The target is a bacterial transcriptional regulator, possibly a single domain of the full protein. The site lies mostly on two of its loops, one running from Ala54 to Pro60 and the other from Asp86 to Ser92, together with helical Val83 and Phe84 and the strand residue Glu44.

Target sequence: MSTTSTTTHEAIRVAATANRLWRASDLGVPAAAMSRMYREGALERIVPGVYLGADHAHHPLTEAAAWTLKHPYAVVGLLTAAVFHDLTDAFSGGTWLFVPKGLSPPRSSTSPVQVVQTAPRFIDPDEDDANGVISLTVHGVCVRVTEPDRTTLDLWRYPQHISAEHALQALRRRVEAPDFHLPALARLGKRLDRLGGHVSVWPRVEPVLQGLMLR

Starting design: MDLDLDRRPTRADYAAEIAAYARRLVRSLDRLFDPNGGGDLSPDEAAELLADARFYWRVLRRRYEAYLRR

Modelled complex:
Amino acid sequence: MSTTSTTTHEAIRVAATANRLWRASDLGVPAAAMSRMYREGALERIVPGVYLGADHAHHPLTEAAAWTLKHPYAVVGLLTAAVFHDLTDAFSGGTWLFVPKGLSPPRSSTSPVQVVQTAPRFIDPDEDDANGVISLTVHGVCVRVTEPDRTTLDLWRYPQHISAEHALQALRRRVEAPDFHLPALARLGKRLDRLGGHVSVWPRVEPVLQGLMLR
Amino acid sequence: MDLDLDRRPTRADYAAEIAAYARRLVRSLDRLFDPNGGGDLSPDEAAELLADARFYWRVLRRRYEAYLRR
């Protein structure tokens, strides 16, 4: 039954002062109460079923954090990570997420999300350091995102989604970054190739990278 | 599936992106420099808001520069 009491209303108002993402279940309140507070302007709806107090500023990964709250196995990647790391001027067209094959992907008709299902070994949370995945806390949610080297290599691994122009742009910007370290990129590229069987990214990237670094 | 890999962003696409990043930039700056909010931001919270604002400004600027080259 979707009756909102004064106690429920006050509990949501108090929760909204925290810079955290909330589902109704996180607060032990009915979903209708969250919807009412959203319609009254106390909450902002970030993605379906996930809310932020209306007065909080957004983080660049606020939408990604909202999806991660609902799908904790997801990893932010490709164009969302590339824009976040300043690797591309491409328009993302939504939040780009890797989801392990066999798990339920995020879906929405109203909040654009681009899902790439991948073998679990590429985004295994126990191997994040080796796989080039980092964690950030965004509105109280632990968001996993590919780091700049992994992101660069992934743009080359997905030509069905990523234009050659944007993949090259990302590689050029990565090489020019002050924290770029060629052995680290190479180690990660070779690891991804070992995880991916016979199809290789590093042999395609390496000669272009050598050309970019020569005069 | 993105069947528009070769589709170039339109003038309207640029305008929408610029406006969205501008709104987020202003929202971060309003929180950071609120004249009535003295003492309610920790140094870590202020640093995060500043980093967010720098991100929004950077993307907004890049979108505008790309728009001018069209």

The starting design is a 70-residue minibinder that meets the site mainly through two helices. All structures are computed, and every verdict on binding comes from a prediction about the interface, with nothing measured. Each round applies its substitutions together to the working design, the best binder so far.

Round 1 introduces A16W, R63H and A66Q, and the predicted hold on the target is far looser. The variant has no reliable pose. Binder Ala16 and Ala66 have no stable contacts to lose, whereas Arg63, on helix 2, hydrogen-bonds to the backbone of target Asp89 and Ala90 and rests against Phe91. Histidine may be too short to do the same.

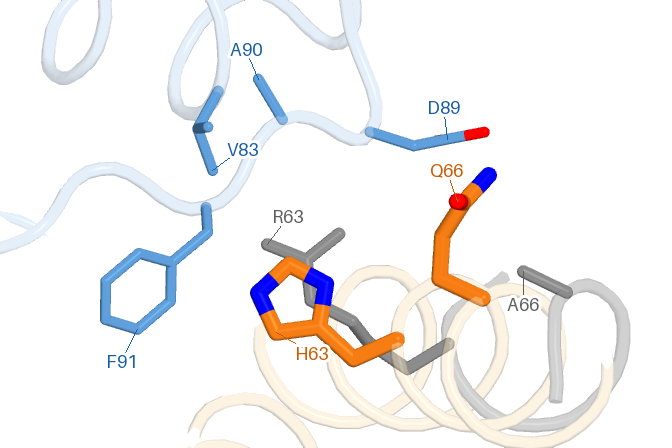
R63H and A66Q near target Asp89, Ala90 and Phe91, with old side chains gray, new ones orange and target residues blue. These views use one predicted model apiece and draw its polar contacts as dashes; a bond that most other predictions lack is treated as absent in the text.

With E17M, D52N and Y56R in round 2, predicted affinity is severely compromised, and the binder cannot be placed with confidence. In the working design, Glu17 touches target Phe91, while Asp52 and Tyr56 lie against the His59–Pro60 segment. Exchanging the tyrosine ring for a flexible cation plausibly spoils that fit.

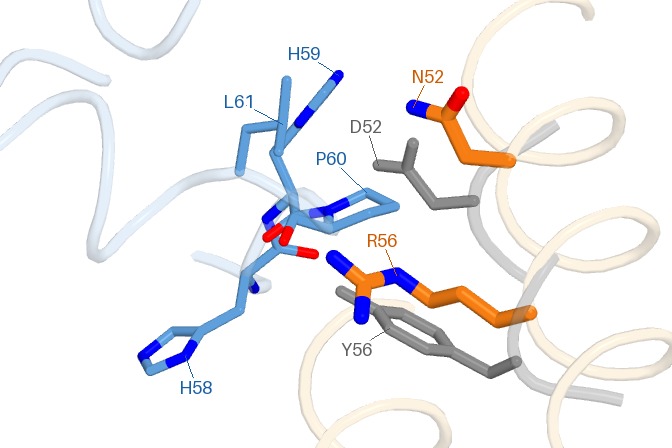
D52N and Y56R near target His58, His59 and Pro60, with the variant overlaid on the earlier pose.

Under L3F, R27K and Y56F in round 3, modelled affinity rises. Binder Lys27, on helix 1, keeps the arginine's salt bridge to target Glu44 and its hydrogen bonds to the Ala54 and His56 backbone, and adds packing against His56. Phe56 gives up the tyrosine's backbone hydrogen bonds but lies against target His58, His59 and Pro60, suggesting that the ring matters more than the hydroxyl. Binder Phe3 makes no lasting contact, and Arg62 gains a salt bridge to target Asp89. All three substitutions enter the working design.

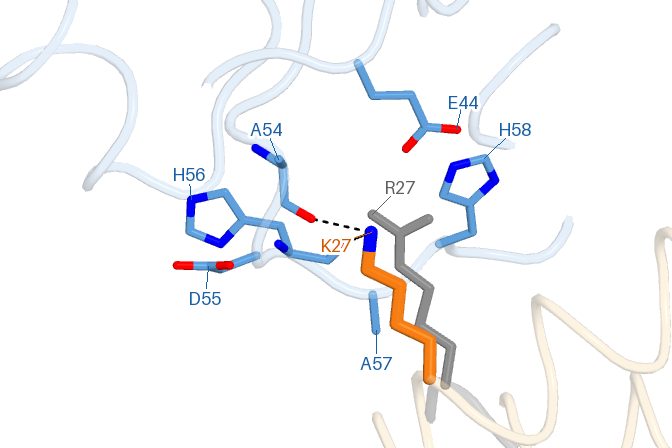
R27K beside target Glu44, Ala54, His56 and Ala57.

Round 4 compares K27Q, F55I and R58K with the new working design, and the prediction is far worse. No dependable pose emerges. Glutamine removes the charge that pairs with target Glu44, isoleucine replaces a ring seated against Pro60, Val83 and Phe84, and lysine alters the binder's salt bridge to Asp86. Any of these could be responsible.

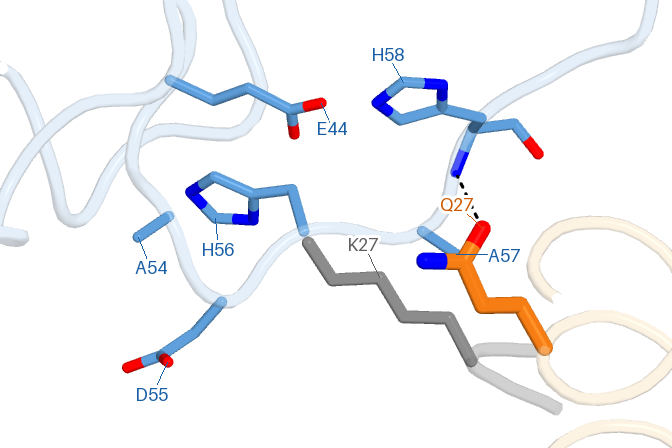
K27Q beside target Glu44, Ala54, His56 and Ala57.

In the round 5 mutant, F55Q with R62V and R63A, predicted binding is greatly diminished. The pose shifts. Binder Gln55 hydrogen-bonds to the backbone of target Val83 and Phe84, but Val62 cannot form the salt bridges to Asp86 and Asp89, and Ala63 loses contact. A new salt bridge from binder Arg24 to target Glu63 apparently does not compensate.

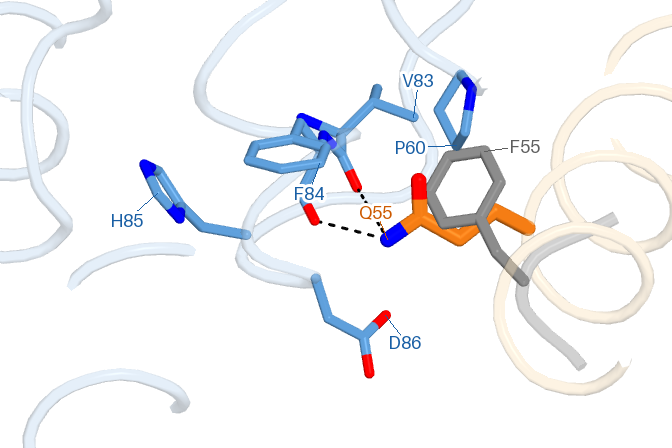
F55Q among target Pro60, Val83 and Phe84.

Round 6 brings L5R, S28F and E48D, and the expected grip is much weaker. The model settles on no trustworthy pose. Binder Leu5, Ser28 and Glu48 only graze the target, near His161, His58 and His59 respectively, so lost contacts do not explain the result.

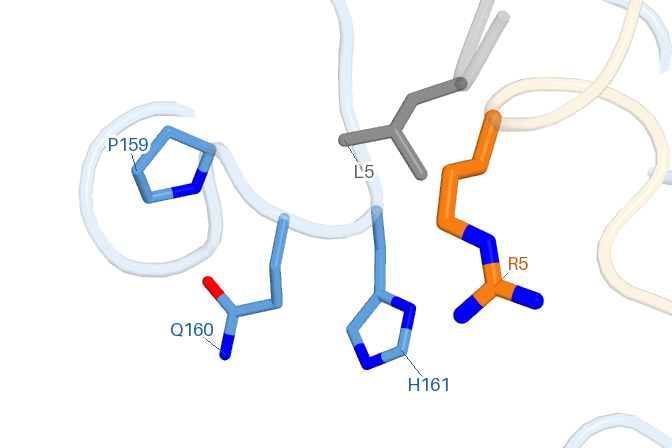
L5R near target Pro159, Gln160 and His161.

For D6E, F55Y and F56L in round 7, computed affinity is heavily impaired. The placement of the binder becomes uncertain. Its Asp6 has no regular partner, but both phenylalanines of helix 2 lie against target Pro60. An added hydroxyl may fit poorly beside nonpolar Val83 and Phe84, and leucine offers the target's histidines no flat face.

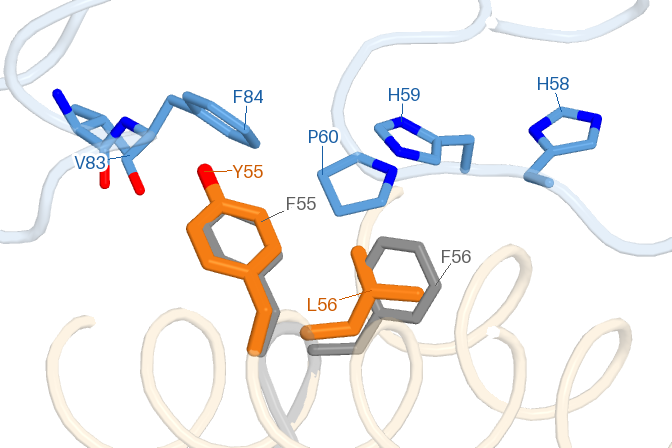
F55Y and F56L near target His58, His59, Pro60, Val83 and Phe84.

Under D6R, F55L and R63F in round 8, predicted affinity falls steeply, and no pose is convincing. Leucine keeps binder position 55 hydrophobic but lacks the ring, while phenylalanine at 63 cannot donate hydrogen bonds to the backbone of target Asp89 and Ala90. Hydrophobicity alone may not suffice at these positions.

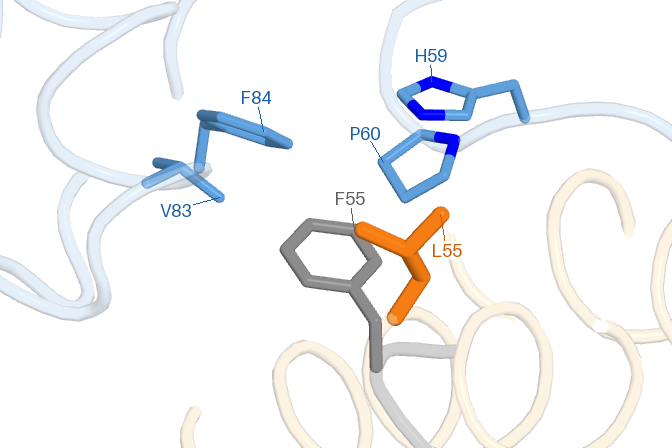
F55L near target Pro60, Val83 and Phe84, with the variant overlaid on the earlier pose.

Round 9 sets D13Y, K27R and R62L against the working design, and the variant is predicted to be far worse. Its pose is unresolved. Arginine already served at binder position 27 in the starting design, so suspicion falls more on Leu62, which cannot pair with target Asp86 and Asp89, or on the bulky Tyr13, where aspartate had touched target Phe91.

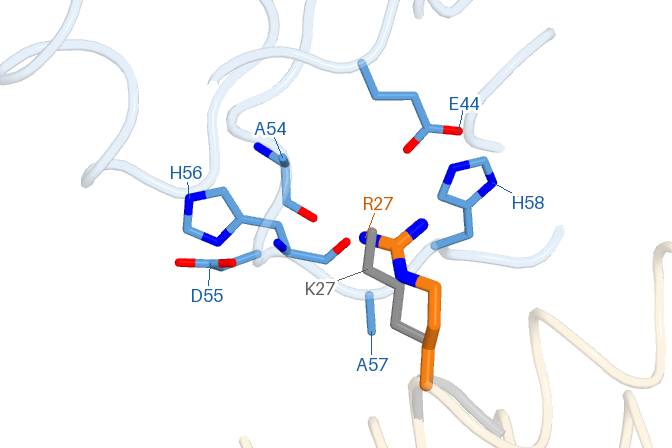
K27R near target Glu44, Ala54 and His56, with the variant overlaid on the earlier pose.

The round 10 mutant carries L5M, E48V and D52Q, and its modelled binding is reduced. Binder Met5 remains marginal near target His161, Val48 loses the glutamate's faint contact with His59, and Gln52 only brushes the loop against which aspartate packed. Binder Lys27 also leaves target Ala57, suggesting a poorer seat on this loop.

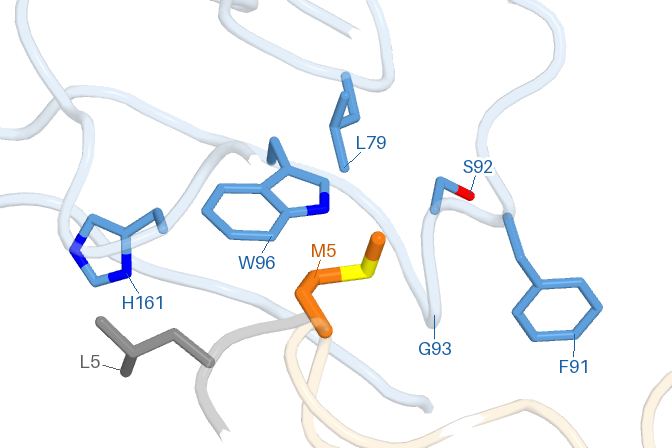
L5M with target Phe91, Ser92 and His161, the old binder overlaid on the new pose.

Round 11 makes D6T, D13K and Y14F, and the predicted hold is looser. Binder Thr6 stays clear of the target and Phe14 preserves the tyrosine's contact with target Phe91, but Lys13 scarcely reaches that ring. The charge reversal may be the cost, and a new contact between binder Phe3 and target Ser163 does not offset the loss.

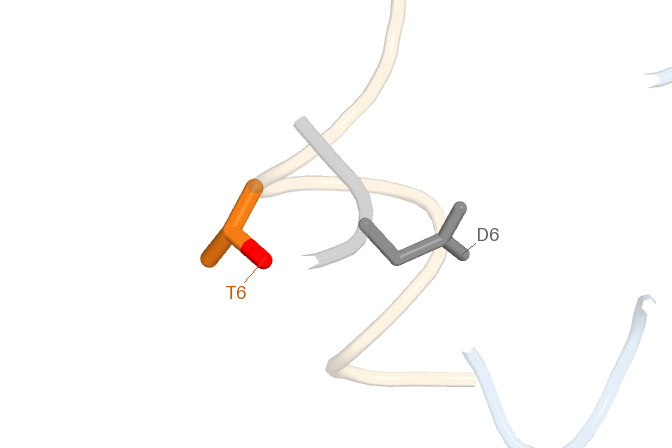
D6T, with the old binder overlaid on the new pose and no target residue close enough to draw.

With M1R, L5F and K27I in round 12, expected affinity is badly compromised. Binder Arg1 just grazes target Gln114, and Phe5 makes no persistent contact. Ile27 still touches target Ala57 but forfeits the Glu44 salt bridge and the hydrogen bonds to the Ala54 and His56 backbone. Losing the lysine's amino group is the likeliest cause.

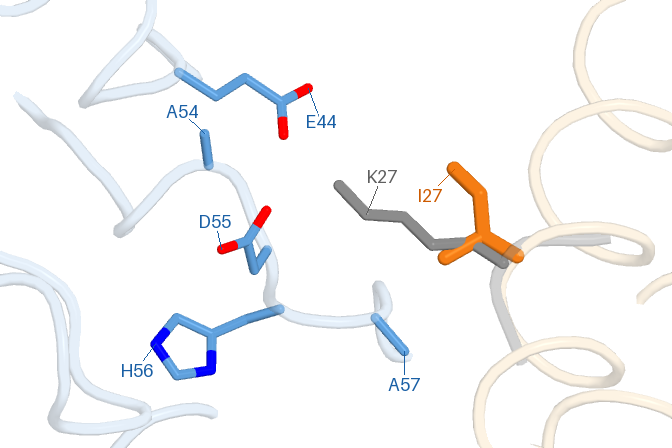
K27I beside target Glu44, Ala54, His56 and Ala57.

Under Y21P, R24Q and L49I in round 13, computed affinity declines. The binder adopts a different pose, with Pro21 against target Leu103, Gln24 against Gly102 and Ile49 out of contact. The original residues touched the site only lightly, so the effect may be indirect, perhaps through proline distorting helix 1.

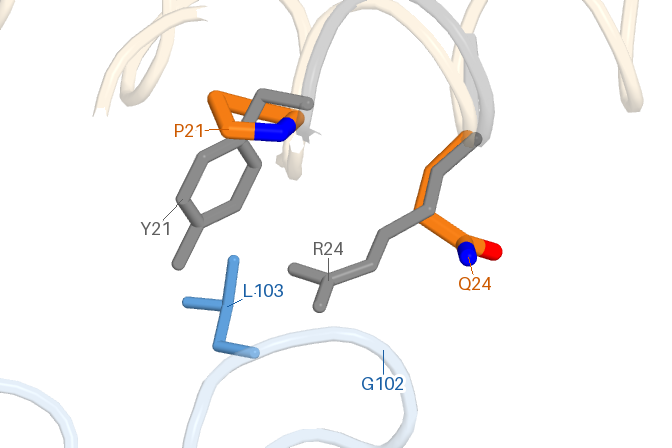
R24Q and Y21P near target Gly102 and Leu103, with the old binder overlaid on the new pose.

Round 14 weighs R24H, D52S and A66Q against the working design, and the prediction is better. Where arginine hardly met target His58, binder His24 packs against it and forms a hydrogen bond. Gln66 reaches the backbone of target Asp89, as alanine could not. Ser52 has less contact than aspartate, while binder Glu48 now rests on target His59. The new polar contacts may explain the gain, although none is tested alone. All three substitutions are carried forward.

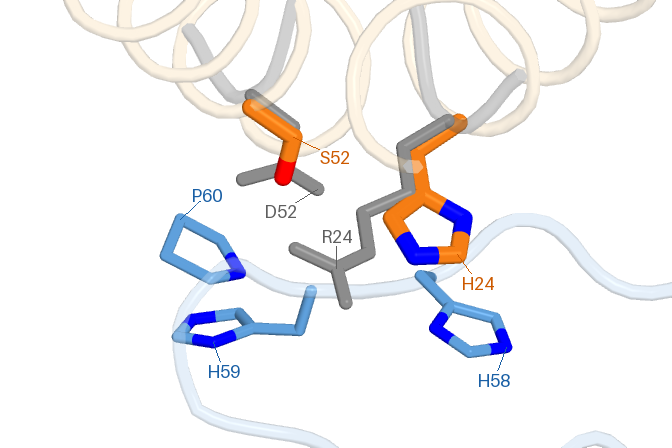
D52S and R24H beside target His58, His59 and Pro60.

In the round 15 mutant, L5P with A19D and A51F, predicted binding is essentially preserved. Binder Pro5 gains contact with target His161 and Phe51 with Pro60 and Phe84, while Asp19 touches nothing consistently. The hydrogen bonds from binder His24 and Gln66 disappear, so gains and losses may cancel. The working design is unchanged.

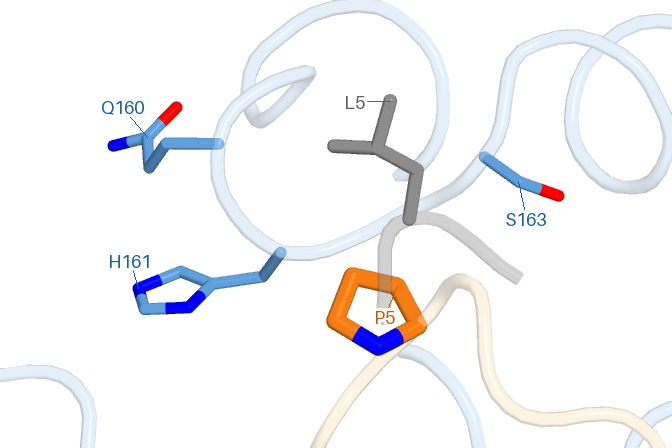
L5P near target Gln160, His161 and Ser163, with the old binder overlaid on the new pose.

Round 16 introduces F56L, R63P and Q66L, and the modelled hold is far looser, with no credible pose. The binder loses its ring against target His58, His59 and Pro60, along with the side chains that hydrogen-bond to the Asp89–Ala90 backbone. Proline may also disrupt helix 2.

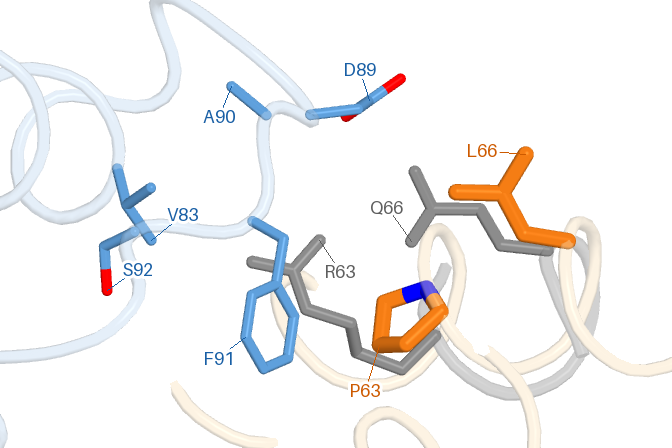
R63P and Q66L near target Asp89, Ala90 and Phe91, with the variant overlaid on the earlier pose.

For E17P, E48S and R58T in round 17, predicted affinity is strongly compromised. Binder Pro17 still meets target Phe91, though it may strain helix 1, and Ser48 retains only a trace of the His59 contact. The clearest loss is at binder position 58, where arginine paired with target Asp86 and hydrogen-bonded to the Val83 backbone; the short, neutral threonine does neither.

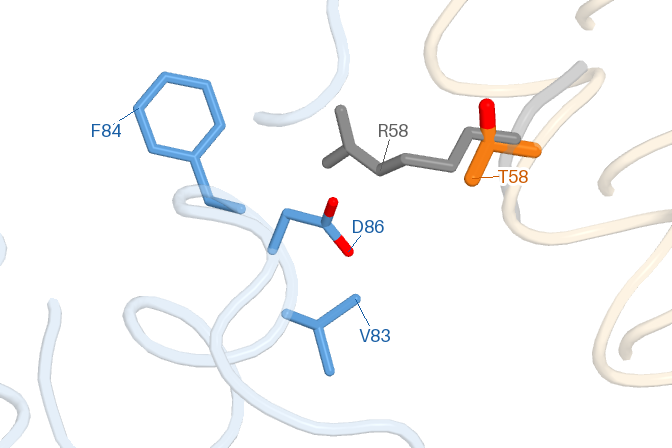
R58T near target Val83, Phe84 and Asp86.

Under E17F, K27M and R62K in round 18, expected affinity drops sharply, and the pose cannot be assigned reliably. Methionine cannot reproduce the hydrogen bonds from binder Lys27 to the target's Ala54 and His56 backbone. Lysine at 62 keeps the charge but may span target Asp86 and Asp89 less well than arginine. The effect of a ring at 17, beside target Phe91, cannot be separated.

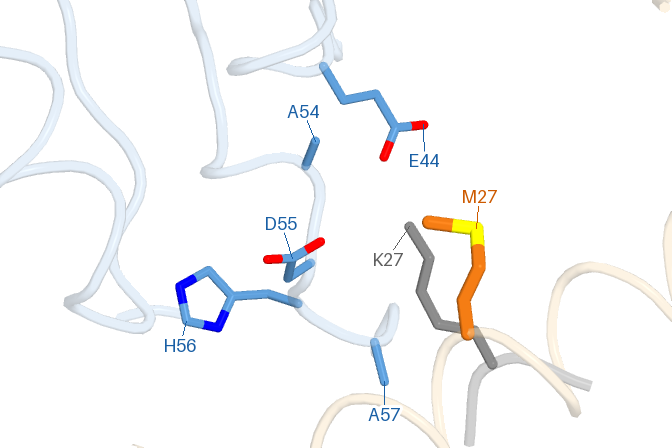
K27M near target Glu44, Ala54 and His56, with the variant overlaid on the earlier pose.

The best design overall comes from round 14 and carries L3F, R24H, R27K, D52S, Y56F and A66Q. Its interface is modelled with confidence, and its predicted binding is far better than that of the starting design.

Final design: MDFDLDRRPTRADYAAEIAAYARHLVKSLDRLFDPNGGGDLSPDEAAELLASARFFWRVLRRRYEQYLRR

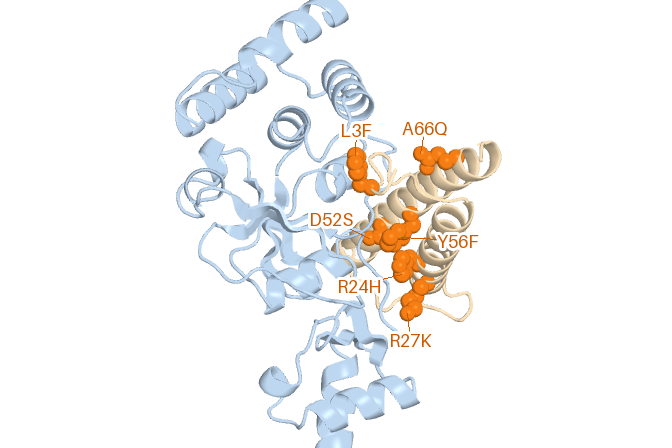
The final complex, with the target pale blue, the binder pale orange and side chains that differ from the start as orange spheres.

Although grouped substitutions leave individual contributions uncertain, the predictions favor a binder with an aromatic center and polar anchors on either side. Phenylalanines at binder positions 55 and 56 cover target Pro60, Val83, Phe84 and the neighboring His58 and His59. Arginines at 58 and 62 pair with the acidic loop bearing target Asp86 and Asp89, whose backbone accepts hydrogen bonds from binder Arg63 and Gln66. On helix 1, Lys27 donates hydrogen bonds to the backbone of target Ala54 and His56, and His24 engages target His58. Binder Pro9, Asp13, Tyr14 and Glu17 surround target Phe91, while a small serine is accommodated at 52.

The predictions disfavor variants that replace either central phenylalanine, exchange the arginines at 58, 62 or 63, put a neutral side chain at 27, or place proline within the helices. Extra packing at the margins brings no predicted gain when hydrogen bonds are lost along with it.